Target, ribonuclease VapC: MSDLLVDTDVLVDHLRGARRLDVAGRAASYSTITRCELFAGRATDEDRVRRLLAPFRELAVDRAVAERAGRIRRETGLRTPDALIAATAVEHGLALLTRNRAEFGRVAGLRMADLAGS

Starting minibinder: DPLLRYLERERDRLKPKYDKPKAELAATKKKQAESGPDLDAEIAALQAKVDEWRGKLVDLRQIAIDAS

All structures and binding outcomes below came from computational predictions, not from measurements.

## Mutant 1

R11→Y + S68→D underperformed the starting sequence in silico. Binder R11 had hydrogen-bonded to the backbone of target A54 and rested on P55, while the binder's terminal S68 had hydrogen-bonded to target H14. Tyrosine may not reproduce arginine's reach to the backbone, but the mutant could not be placed reliably, so its contacts were unknown.

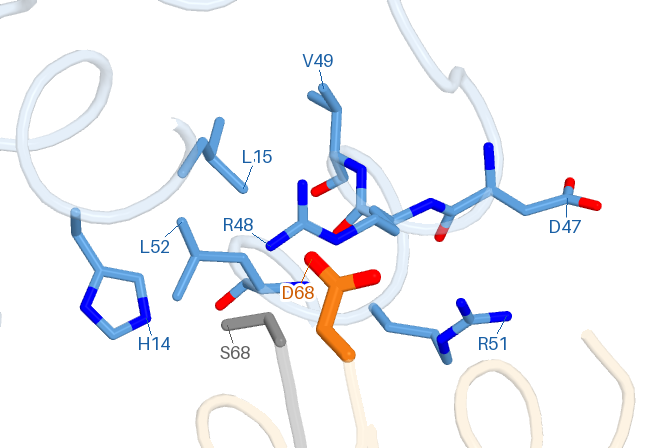
S68→D overlaid on the parent pose near target H14, R48 and L52, with the old side chain gray, the new one orange and target residues blue. Throughout, dashed lines are the polar contacts of just the one model drawn; some don't hold up in repeat predictions, and the text doesn't count them.

## Mutant 2

I65→S + S68→N came out behind in the prediction. Binder I65, near the end of helix 2, had lain against target L21 and F56, with binder S68 nearby on target L52. No dependable complex emerged, although a small, polar serine would plausibly cover this hydrophobic patch less well than isoleucine.

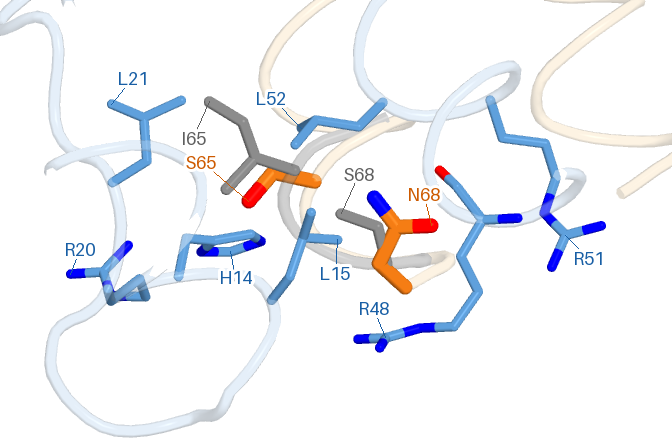
I65→S + S68→N overlaid on the parent pose near target H14, L21 and L52.

## Mutant 3

With D1→E + L60→F, the binder underperformed in silico. Its N-terminal D1 had formed a salt bridge with target R51, close to the like-charged D47, and its helix 2 residue L60 had touched target P55. Both mutations preserved chemical character while adding size, but the binding mode was too uncertain to explain the loss.

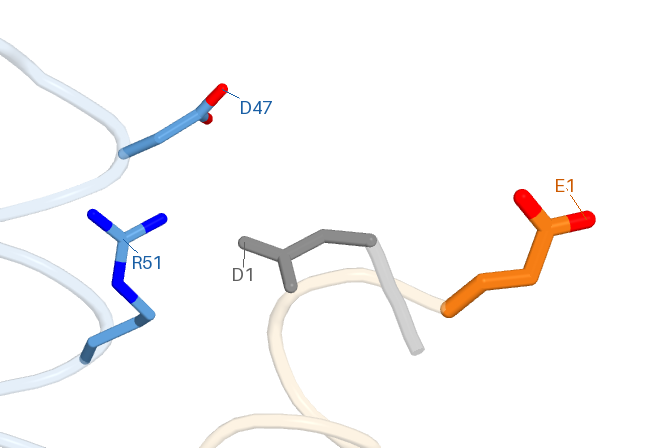
D1→E beside target D47 and R51.

## Mutant 4

R11→Y + R54→V fell behind the parent sequence in the prediction. The pair removed an arginine from each binder helix: R11 had bonded to the backbone of target A54, and R54 had paired with target D3. Valine cannot form that salt bridge, which may have contributed. The mutant's position on the target was unresolved.

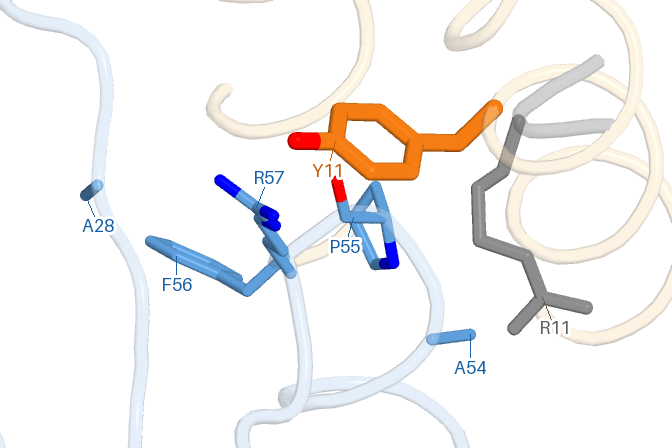
R11→Y overlaid on the parent pose near target A54, P55 and F56.

## Mutant 5

R11→W + Q62→D underperformed in silico and gave no trustworthy pose. Binder Q62, on helix 2, had only grazed target R20. Exchanging the flexible hydrogen-bond donor at binder position 11 for a bulky ring therefore seemed the likelier cause, although neither mutation was tested alone.

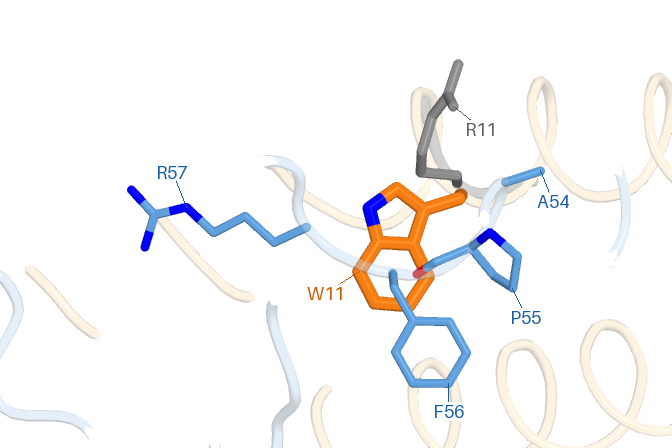
R11→W overlaid on the parent pose near target A54, P55 and R57.

## Mutant 6

The prediction put R54→N + I65→W behind the parent sequence. Asparagine removed the charge that had paired with target D3, and tryptophan may have been too large for the place isoleucine occupied against target L21 and F56. Without a reliable complex, both explanations remained inferences.

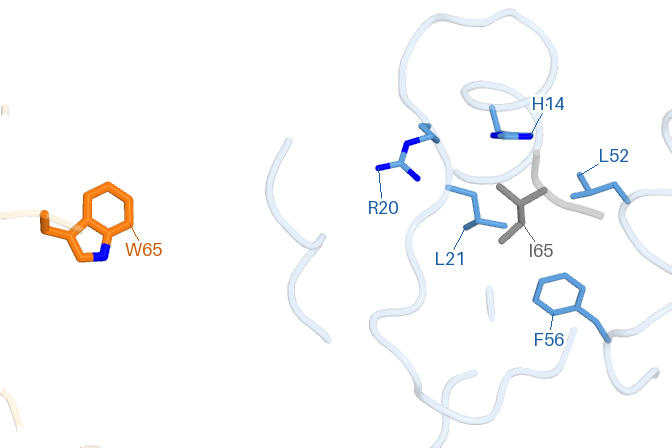
I65→W overlaid on the parent pose near target H14, L21 and F56.

## Mutant 7

P2→A + S68→T underperformed in silico, with an uncertain placement. Binder P2, at the start of helix 1, had made no consistent target contact, whereas binder S68 had engaged target H14, R48 and L52. Threonine retains serine's hydroxyl, so the earlier contacts offered no clear explanation.

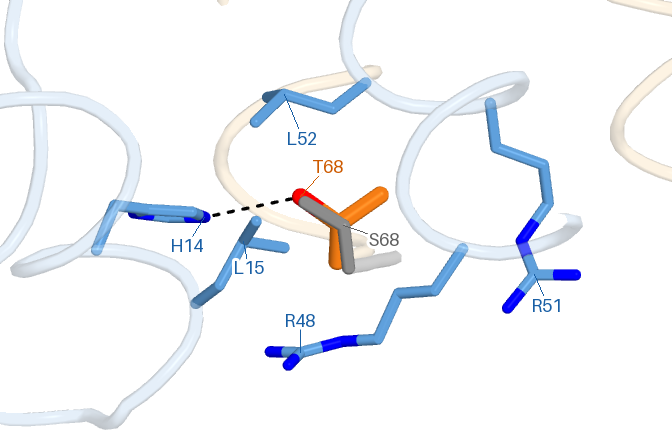
S68→T beside target H14, R48 and L52.

## Mutant 8

R11→Y + I65→L came out behind in the prediction, and its contacts could not be assigned. Leucine kept hydrophobic character at the position that had faced target L21 and F56, though with different branching. Every mutant carrying R11→Y fared poorly, suggesting that the arginine's bond to target A54 mattered.

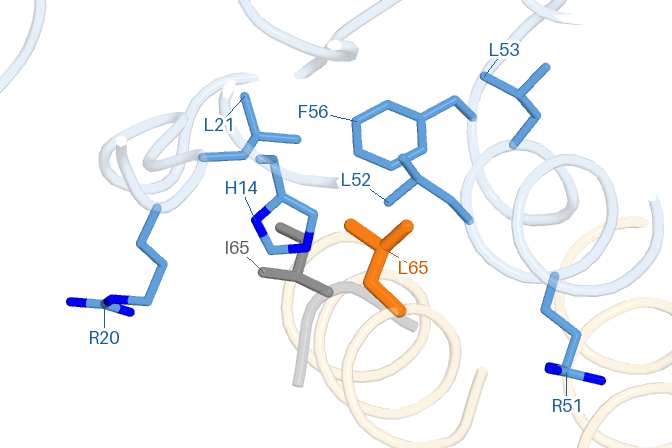
I65→L overlaid on the parent pose near target H14, L21 and F56.

## Mutant 9

In silico, R11→A + R54→E underperformed the parent sequence. Alanine was too short to replace arginine against target A54 and P55, and glutamate put a negative charge where the binder had faced target D3. Lost hydrogen bonding and repulsion were plausible causes, but no well-defined complex was obtained.

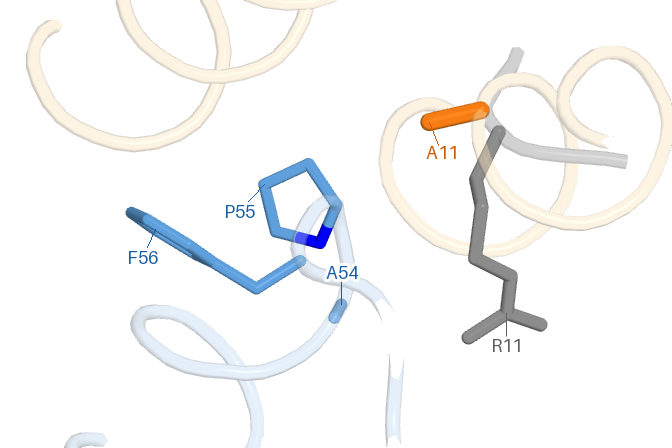
R11→A overlaid on the parent pose near target A54, P55 and F56.

## Mutant 10

L4→E + E24→D finished behind in the prediction, without a settled binding mode. On binder helix 1, L4 had leaned on target R50 and R51, while binder E24 had no regular partner. Although glutamate complements arginine in charge, leucine may have better suited the nonpolar stems of those side chains.

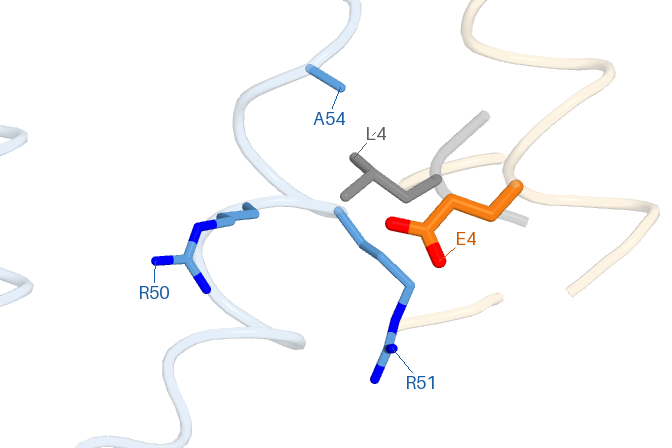
L4→E overlaid on the parent pose near target R50, R51 and A54.

## Mutant 11

L4→E + L7→M underperformed in silico. The two binder leucines, a helical turn apart, had both contacted target R51. A charged residue and a more flexible one may have loosened this packing, though the new arrangement could not be determined. The starting design remained the parent sequence.

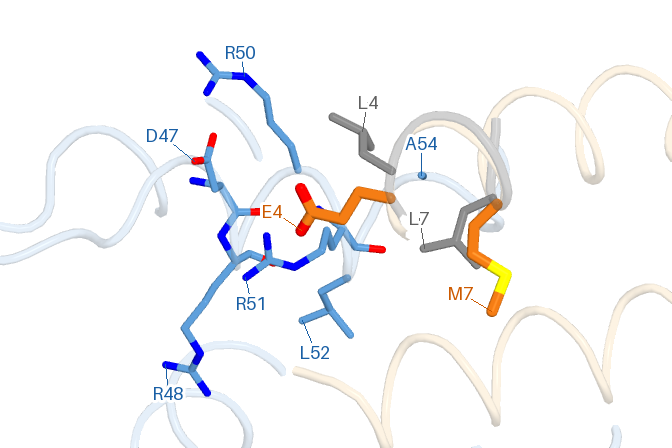
L4→E + L7→M overlaid on the parent pose near target R50, R51 and A54.

## Mutant 12

R61→I + A64→V came out far ahead in the prediction and became the parent sequence. On binder helix 2, R61 had contacted target P55 and F56 and hydrogen-bonded to the P55 backbone. Isoleucine gave up that bond, kept the packing and also reached target V23. Binder V64 met target L52 and P55, as alanine had, but with more nonpolar bulk. Branched hydrophobic side chains probably fitted this patch better, although the two contributions were not separated.

Helix 1 contacts also shifted. Binder Y18 gained packing and a hydrogen bond with target D3, and binder L7 moved from target R51 to A54. Binder L4 lost its contact with target R51, and binder D1 no longer sat near the like charge of target D47.

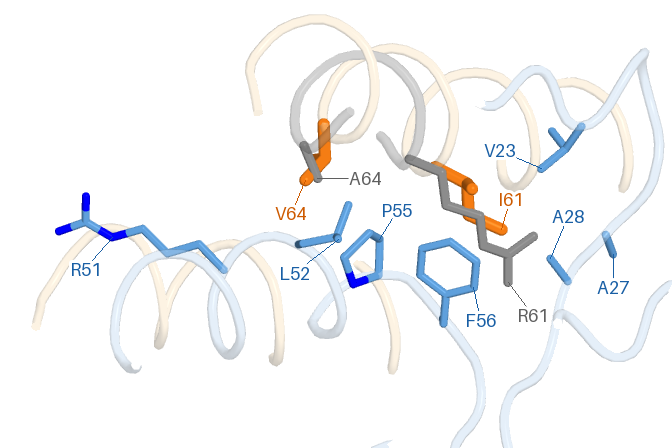
R61→I + A64→V beside target V23, L52, P55 and F56.

## Mutant 13

L60→D + S68→T underperformed the new parent sequence by a wide margin in silico. Binder L60 had covered target P55, and binder S68 had contacted target R48 and L52. A carboxylate would be expected to suit the nonpolar proline ring poorly, but the mutant had no reliable pose and threonine may have shared the cost.

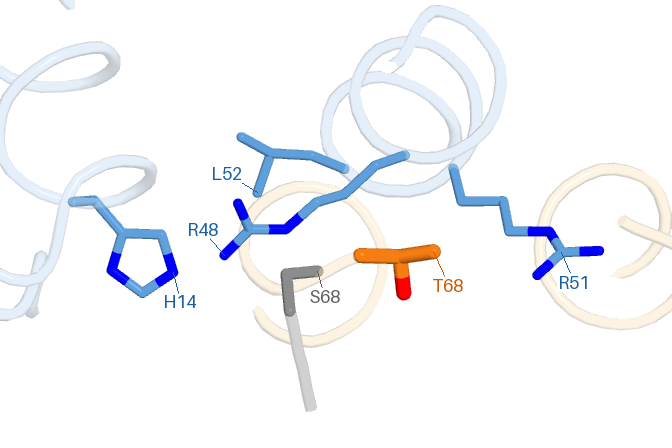
S68→T overlaid on the parent pose near target H14, R48 and L52.

## Mutant 14

V64→A + S68→T came out far behind in the prediction. Alanine still touched target P55 but lost L52. Threonine kept serine's contacts and added a hydrogen bond to target H14 and packing against R51. Elsewhere, binder L4 and R54 regained target R51 and D3, respectively, while binder L7 and Y18 lost their packing on target A54 and D3. The added contacts may not have made up for valine's bulk, though the reversion was not tested alone.

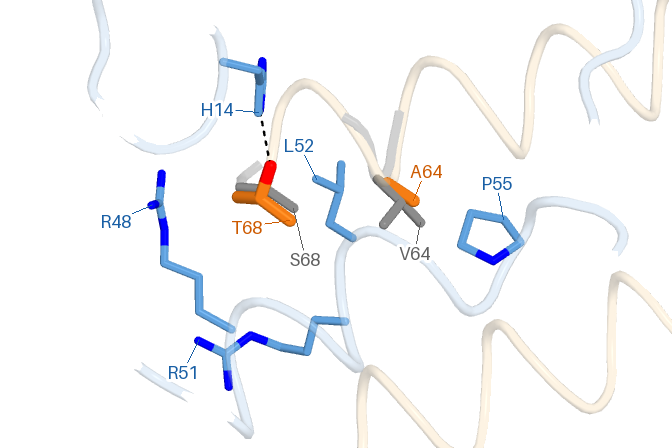
V64→A + S68→T beside target H14, R51, L52 and P55.

## Mutant 15

K17→Q + S68→T strongly underperformed in silico. Binder position 17, on helix 1, had no persistent target contact before or after. Threonine, like serine, made a backbone hydrogen bond to target R48 and rested on L52. The contacts did not explain this large loss.

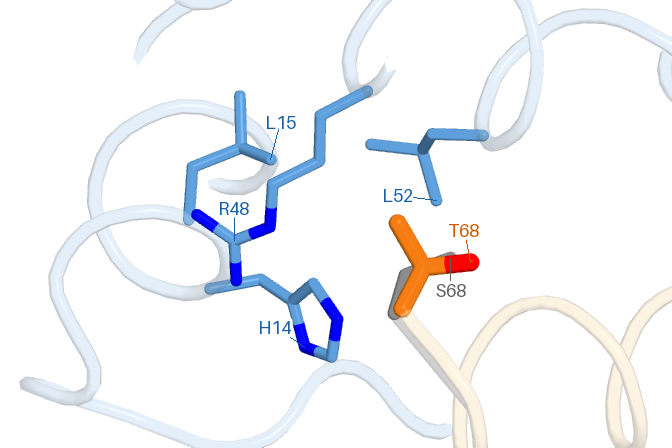
S68→T beside target H14, R48 and L52.

## Mutant 16

The prediction placed R54→D + D66→Y far behind the parent sequence. On binder helix 2, R54 had by now only brushed target D3 and G25, while binder D66 had formed a salt bridge with target R20. Tyrosine removed the charge needed for that bridge, and the new aspartate may have repelled target D3. The resulting complex was too uncertain to check this.

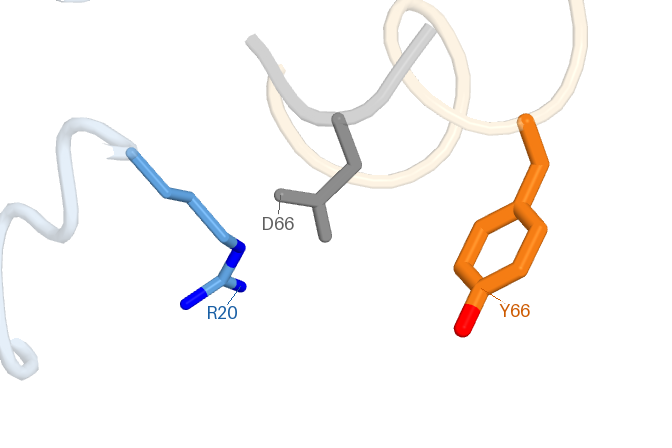
D66→Y overlaid on the parent pose near target R20.

## Mutant 17

R11→L + Q62→I underperformed heavily in silico and could not be positioned with confidence. Binder R11 had hydrogen-bonded to the backbone of target A54, and binder Q62 to that of target L21 and V23. Neither aliphatic side chain could make such bonds, suggesting that added hydrophobicity was a poor trade beside polar backbone groups.

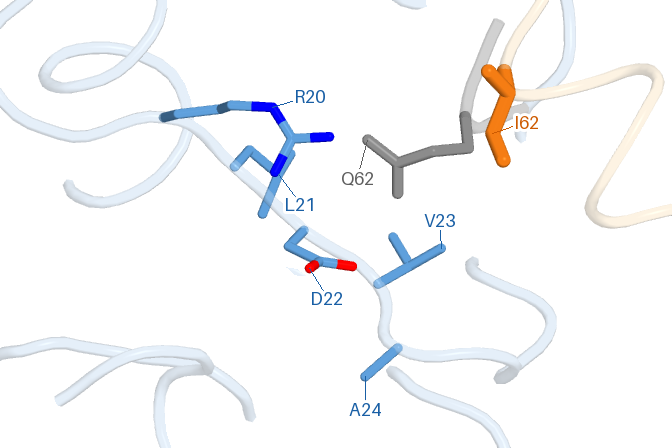
Q62→I overlaid on the parent pose near target R20, L21 and V23.

## Mutant 18

K15→W + S68→T outperformed the parent sequence in silico, and both mutations were kept. On binder helix 1, K15 had lain against the like-charged target R57. Tryptophan removed that pairing, spread across target A27, A28, F56 and R57, and hydrogen-bonded to the P55 backbone. Threonine kept the backbone bond to target R48 and gained a hydrogen bond to H14, but left L52.

Binder L4 and L7 regained target R51, and binder R11 added packing on target A54. In exchange, binder Q62 lost its bonds to target L21 and V23, and binder I65 its backbone bond to target H14. Because every other mutant containing S68→T had lost, tryptophan was the likelier source of the gain, though no mutant isolated it.

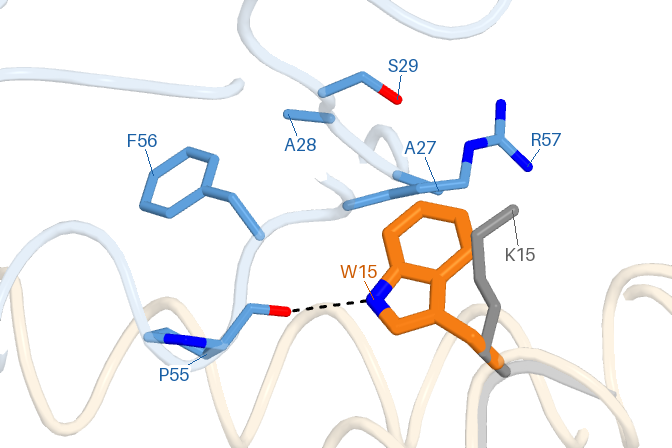
K15→W beside target A27, A28, P55, F56 and R57.

## Final design

The best design carried K15→W + R61→I + A64→V + S68→T. It came out far ahead of the starting sequence in the prediction, with a confidently modelled interface.

Final sequence: DPLLRYLERERDRLWPKYDKPKAELAATKKKQAESGPDLDAEIAALQAKVDEWRGKLVDLIQIVIDAT

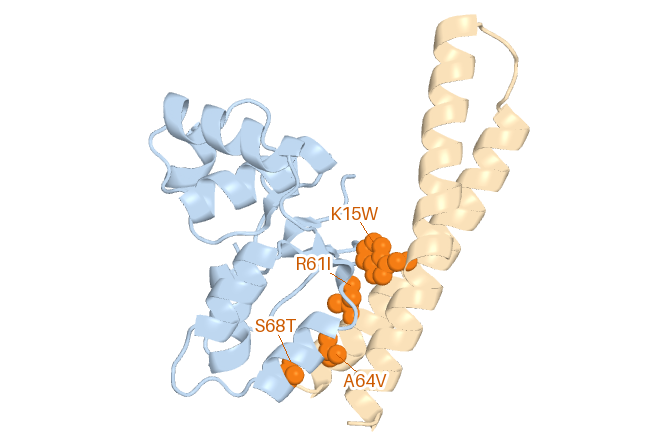
The final complex, with the target pale blue, the binder pale orange and the side chains that differ from the start as orange spheres.

The predictions favored a binder that covered target L21, V23, L52, P55 and F56 with aliphatic side chains from helix 2, here L60, I61, V64 and I65. On helix 1, they favored leucines at positions 4 and 7 against target R51, arginine at 11 to bond to the target A54 backbone, and tryptophan at 15 rather than a positive charge beside target R57. Polar contacts completed the modelled interface: binder D1 with target R51, binder Y18 and K22 with target D3, binder D19 with target R57, and binder T68 with target H14 and R48. Threonine was not shown to be better than serine at that last position.

Because mutations always came in pairs, preferences at single positions remained inferences. The predictions disfavored mutants that replaced binder R11, put acidic residues at binder positions 4, 54 or 60, shrank V64, exchanged I65 for a polar, bulkier or differently branched residue, or removed the charge of D66.